# Mutating an antibody Fv against a Leptospira MORN repeat protein

Target, a MORN repeat protein from Leptospira (possibly a single domain): MAYENGDRFDGEFFEDIKHGSGIYHYSNGDVFEGEYQFGYKEGPGVYRYANGDQYIGSYSKGKRQGLGKYIYFDGLILDGYWENNHLQGNAKIVNAKGSLVLEGTWKDSRWIGIAPTSSSTNTVEIPNP

Starting Fv, numbered sequentially along each chain: VH: EVQLQESGPSLVKPSQTLSLTCSVTGDSSSEPFWSWIRKFPGNKLEYMGYIRTSGSTFYHPSLKSRISITRDTSKNQYYLQLNSVTTEDTATYYCASSYMDVWGAGTTVTVSS VL: DIVLTQSPATLSVTPGDSVSLSCRASQSVSFLLHWYQQKSHESPRLLIKYAFVLESGIPSRFSGSGSGTDFTLSINSVETEDFGMYFCQQSLTPPRTFGGGTKLEIK

Predicted complex (target, then binder):
């Protein structure tokens, strides 16, 4: 199904609503592959960014929810818990070689770690699909 | 640990193709891709592109029409070709690991008549 | 392309001085900003990764800070071996880009 904004959906429908497995192609080059319920992303999915990044994890009502991994194009993995599209709580950053780079606490996709330094809050720039 | 060494000609004439080899030794099996970078006179660094172990590539948009990065996995070698060079392509060329924590020694290429 | 602007272009100091080098990004690069040193006739050397993580084997007088668009490399008590070029580099989005560099030189 092709949309007016240039997006395209290839997948299952129930009564003309996205329901079941599908692949959503965004006009910006991003791709989502996973499960839908009643038009919303629900359950396991993979979101591939046009820049080569990806998210592998669960969705609830169209939002990233539960355990998930954000994988940068160079293989760096941000492994943590997601709530309403935002990384929350403890998360690990591991490189493709298996080495732990950083572990800390996140709130609303911002690393809050140990005591703040000159505005050194780290933000994960993960656009909502 | 991984080690990198660039090799190729030190002098290339304008309009010719620059061809360089990156030879990789040591434990390289965990690297997602290999990069080419060059440094111009005046200390400007340019990231040229990368090649994944799968063979897929990414090229700097300004080089896309002229650059080719290829590989031979059996030799653990990665190749840079830059077509239609001009004097503005005179630089020191480096290959680097995925996280750019390991660099080759560099090879200086002069483009001159 | 994400443009990284380094300042100052040249910094003249006496050994023992403490200095700060600035890198500003044209758009957010999150924490995916790295610092390299390059001495004459040498390859670049990674100093700081992910804005503030010191690379193994790098002296503790080097530190990094910042996120988003504004980043700082600090050298506490510059030593004679620290003179050379310093570059920032972002790895958020291909192509990876470098700053124009800061030359740290003896006064």

At the start, the heavy chain meets two target loops, one carrying F73 and D74, the other N95, A96 and K97. The light chain shares the first loop, covers hydrophobic strand residues including target L76, I93, L102 and W111, and reaches target T121 to E125.

Every structure and effect described here comes from computational prediction, not measurement.

## Heavy S30D and Y99W

Heavy S30 rests against target K97, while heavy Y99 hydrogen-bonds to the backbone of target D74 and A96. If built, would this candidate bind better than the starting design?

Probably not; it is predicted to fall far short, with no reliable pose. Tryptophan is bulkier and lacks tyrosine's hydroxyl, though either mutation could be responsible.

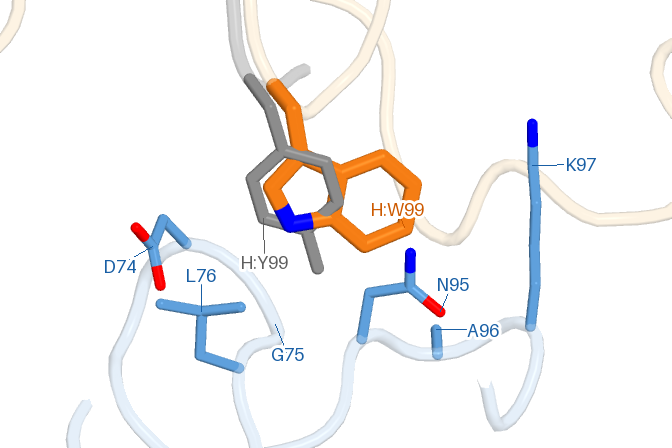
Heavy Y99W, with the old side chain gray and the new one orange, beside target D74, A96 and K97 in blue. The close-ups each come from a single predicted structure, whose polar contacts are dashed; the text goes by what most predictions agree on, which may be fewer bonds.

## Heavy E31Y and Y99T

Heavy E31 forms a salt bridge with target K97, and heavy Y99 spans both target loops. Does replacing them loosen the hold?

Yes, the predicted hold is much weaker, and the binder's placement becomes uncertain. Removing a charge and a long aromatic side chain plausibly leaves target K97 poorly supported.

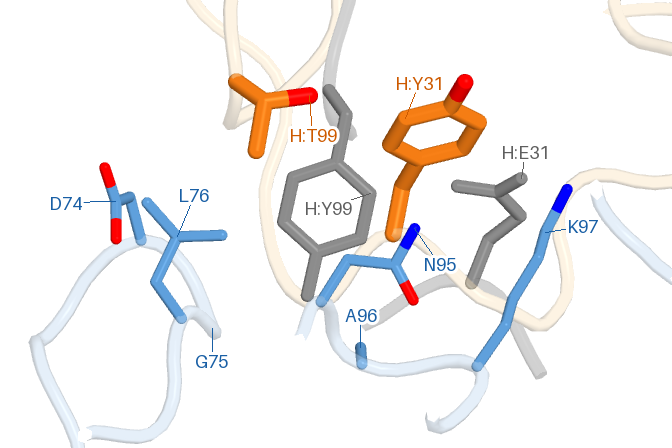
Heavy E31Y and Y99T near target D74, N95 and K97.

## Heavy P32K with light S30Y and P94S

Heavy P32 touches target A96, light S30 hydrogen-bonds to the target T123 backbone, and light P94 meets target F73. Are these mutations harmful or helpful?

Very harmful, by prediction. No dependable pose emerges to explain why, although losing two prolines may loosen the binding loops.

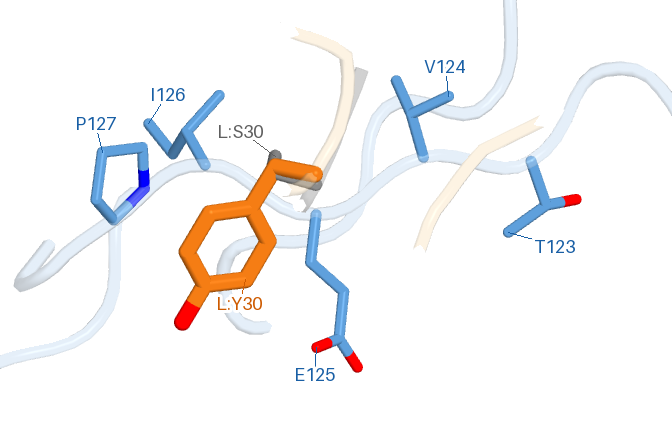
Light S30Y beside target T123, V124 and E125.

## Heavy D101R with light F52P

Heavy D101 pairs with the charge of target K97, and light F52 lies against target L102, W111 and N122. Would this candidate beat the running best?

Probably not; predicted binding drops sharply, and the geometry is unresolved. Arginine may repel the lysine, and proline may distort its loop.

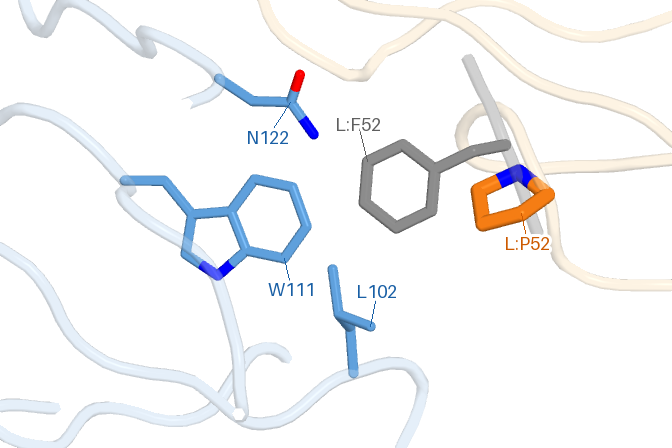
Light F52P near target L102, W111 and N122.

## Heavy R52M with light P94Y

Heavy R52 hydrogen-bonds to the backbone of target F73, a residue light P94 also touches. Does this pair weaken the grip?

Yes, greatly, according to the prediction, which settles on no clear arrangement. Methionine cannot replace arginine's hydrogen bond, and tyrosine might crowd the site.

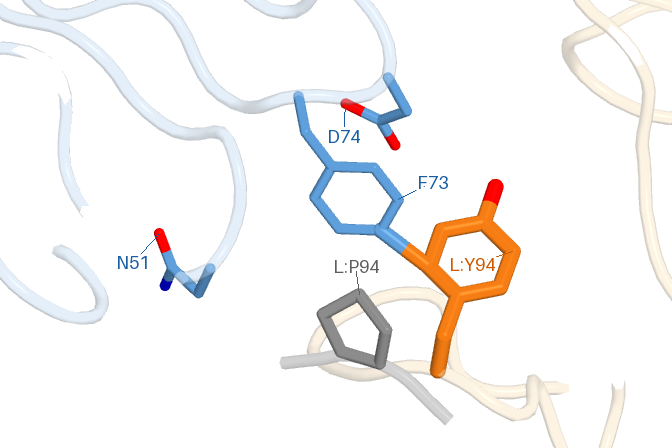
Light P94Y beside target N51, F73 and D74.

## Light F52V and S91V

Light F52 contacts target L102, W111 and N122, whereas light S91 only grazes target F73. Do two valines hurt or help?

They are predicted to help, and both enter the running best. Light V52 just brushes target W111, and light V91 remains marginal, but light F31 gains contact with target L76 and W106. A smaller residue at light 52 may let the chain settle onto the strands, though neither mutation is tested alone.

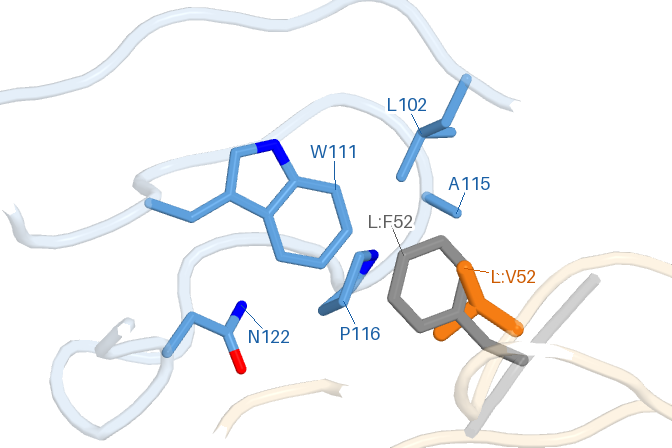
Light F52V near target L102, W111 and N122.

## Heavy D101L

Heavy D101 makes a salt bridge with target K97. Would leucine here outdo the running best?

Probably not; expected binding is far poorer. The leucine finds no lasting contact, heavy E31 loses its own bridge to target K97, and target A96 loses its packing with heavy P32 and its hydrogen bond with heavy Y99. The aspartate therefore seems to anchor that whole loop.

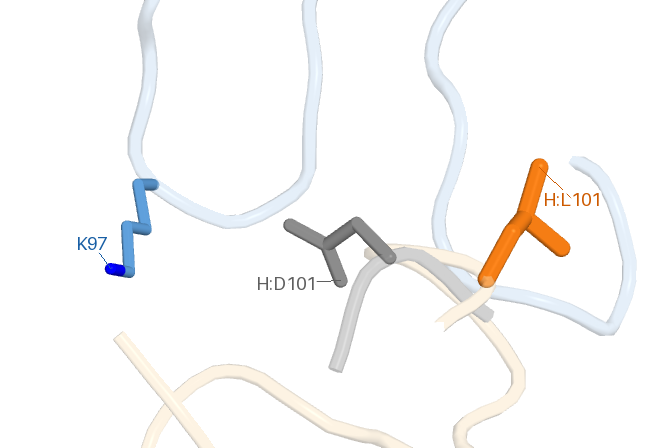
Heavy D101L beside target K97.

## Heavy R52W with light F31W and Y50V

Heavy R52 bonds to the target F73 backbone. Light F31 touches target L76, I93, W106 and W111, and light Y50 covers target L76 and V101. Do these mutations reduce the hold?

Yes, the computed loss is large, with no trustworthy pose. Two tryptophans may be too bulky, while valine may leave a gap.

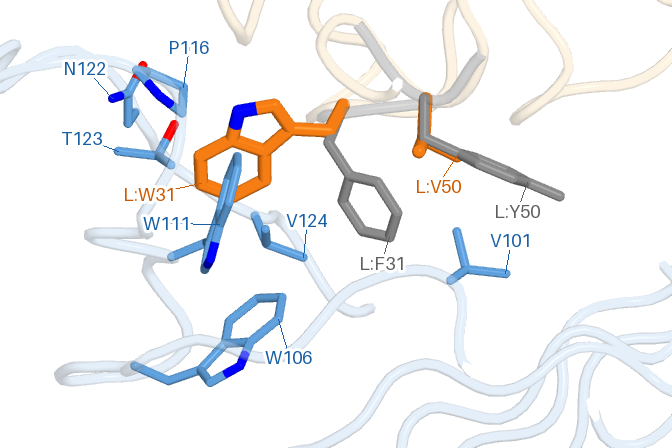
Light F31W and Y50V, overlaid on the earlier pose, near target V101, W106 and W111.

## Heavy S98T

Heavy S98, in CDR-H3, has no consistent target contact. Is threonine harmful or helpful?

Helpful, the prediction says, and it joins the running best. Heavy T98 now packs against target D74, which loses its contact with heavy P32 and its salt bridge with light R96. The added methyl group probably fills space beside the loop well enough to outweigh those losses.

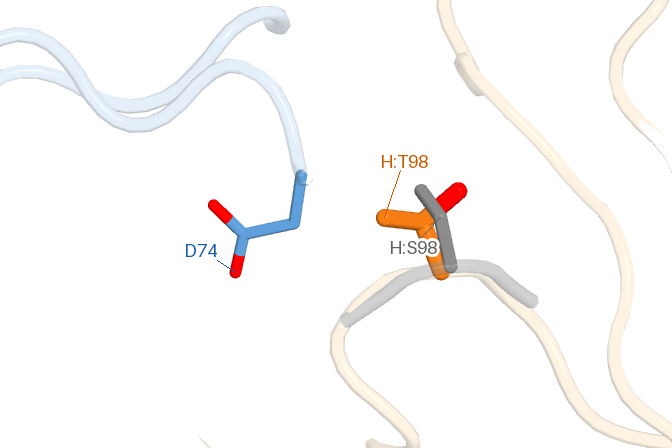
Heavy S98T beside target D74.

## Heavy Y99T

Besides hydrogen-bonding to the target backbone, heavy Y99 presses against target D74, N95 and K97. Would a threonine candidate bind better?

Probably not; it is predicted to fall short. Threonine makes no steady contact, both salt bridges to target K97 vanish, and heavy P32 leaves target A96. Light R96 regains target D74 and light S67 meets target W111, but these gains apparently cannot replace tyrosine's reach across both loops.

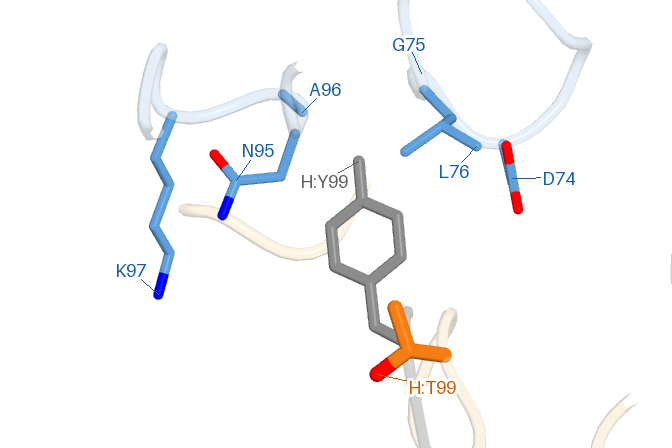
Heavy Y99T near target D74, N95, A96 and K97.

## Heavy F33W with light F31L

Heavy F33 sits against target F73 and D74, and light F31 against target I93, W106 and W111. Does the hold suffer with these mutations?

Yes, the modelled hold is much reduced. Heavy W33 keeps the same partners, but light L31 retains only target W111. Heavy P32, T98 and D101 lose contacts, although light R96 regains its salt bridge. The larger ring may displace the target loops, or leucine may fit the strands poorly.

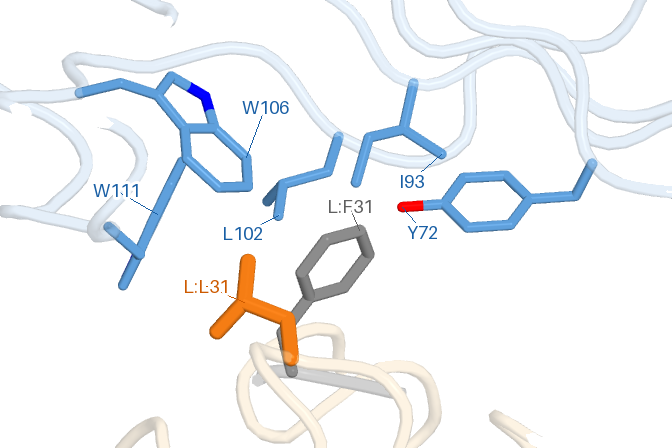
Light F31L near target I93, W106 and W111.

## Heavy T98R with light Y50W

Heavy T98 touches target D74, and light Y50 lies on target L76 and V101. Is enlarging both harmful or helpful?

Severely harmful in the prediction, which cannot place the binder confidently. Arginine could in principle pair with target D74, but either new side chain may lack room.

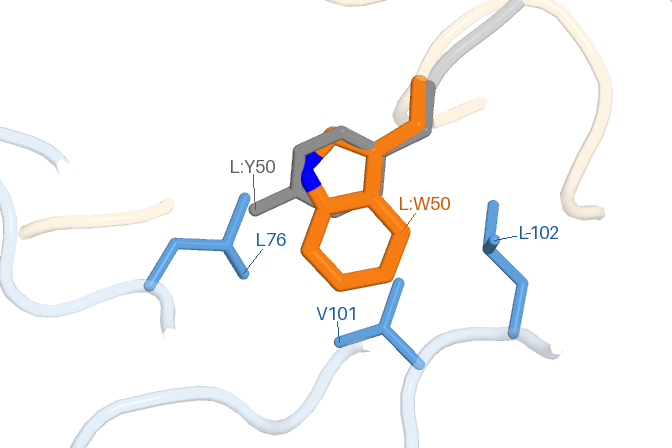
Light Y50W, overlaid on the earlier pose, beside target L76, V101 and L102.

## Heavy Y50R and Y99F

Heavy Y50 contacts target F73, and heavy Y99 bonds to the backbone of both target loops. Would this candidate surpass the running best?

Probably not; computed binding is far worse, and no convincing pose appears. Lost aromatic packing at heavy 50 and the missing hydroxyl at heavy 99 are both plausible causes.

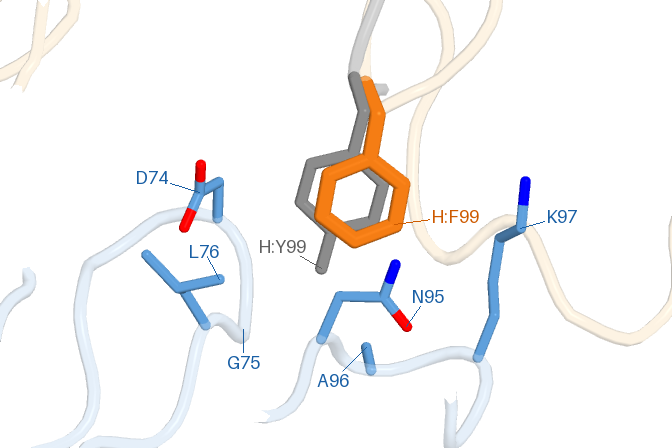
Heavy Y99F, overlaid on the earlier pose, near target D74, N95 and A96.

## Light F31I, V91S and P95L

Light F31 touches target I93, W106 and W111, light V91 skims target F73, and light P95 has no regular target partner. Do these mutations weaken the hold?

No, the predicted hold becomes firmer, making this the running best. Light I31 keeps target I93 and W111, the restored light S91 stays peripheral, and light L95 makes no steady contact. Isoleucine may suit this patch better than leucine, but the contacts do not explain the gain, and no mutation earns individual credit.

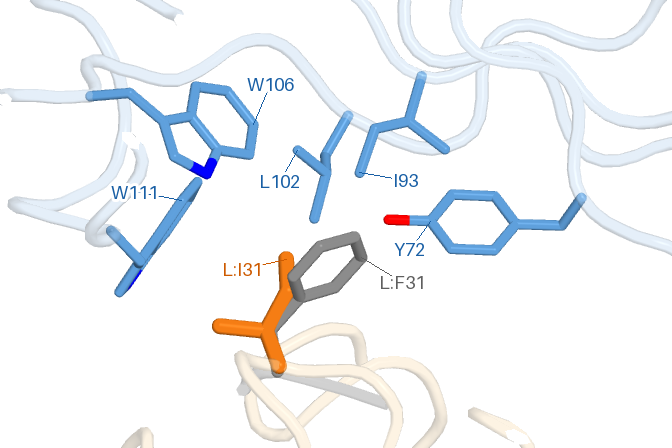
Light F31I near target I93, W106 and W111.

## What the target wants

The best design overall carries heavy S98T with light F31I, F52V and P95L. It has a confidently modelled interface and is predicted to bind far better than the start.

Its sequence: VH: EVQLQESGPSLVKPSQTLSLTCSVTGDSSSEPFWSWIRKFPGNKLEYMGYIRTSGSTFYHPSLKSRISITRDTSKNQYYLQLNSVTTEDTATYYCASTYMDVWGAGTTVTVSS VL: DIVLTQSPATLSVTPGDSVSLSCRASQSVSILLHWYQQKSHESPRLLIKYAVVLESGIPSRFSGSGSGTDFTLSINSVETEDFGMYFCQQSLTPLRTFGGGTKLEIK

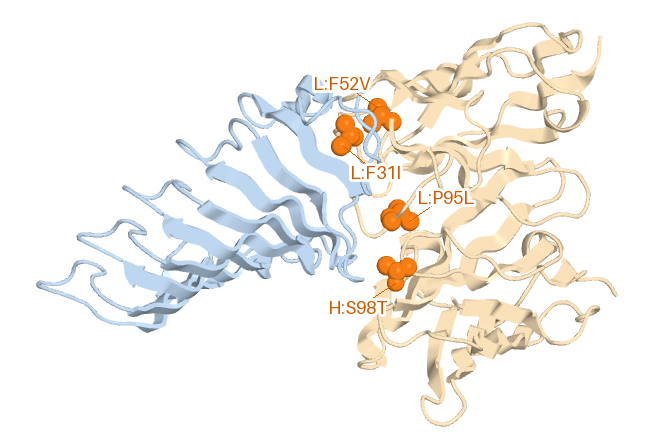
The final complex, with the target pale blue, the binder pale orange and side chains that differ from the start as orange spheres.

The predictions most clearly favor three features of CDR-H3: threonine at heavy 98 against target D74, tyrosine at heavy 99 spanning both loops, and an acidic heavy 101 that joins heavy E31 at target K97.

Less directly, they favor keeping heavy F33, Y50 and R52 and light P94 around target F73. On the hydrophobic strands, they favor light Y50 alongside compact, branched side chains at light 31 and 52.

They argue against removing the charges around target K97 or shortening heavy Y99. Added bulk also looks risky: every candidate introducing tryptophan fares far worse, although each carries other mutations too.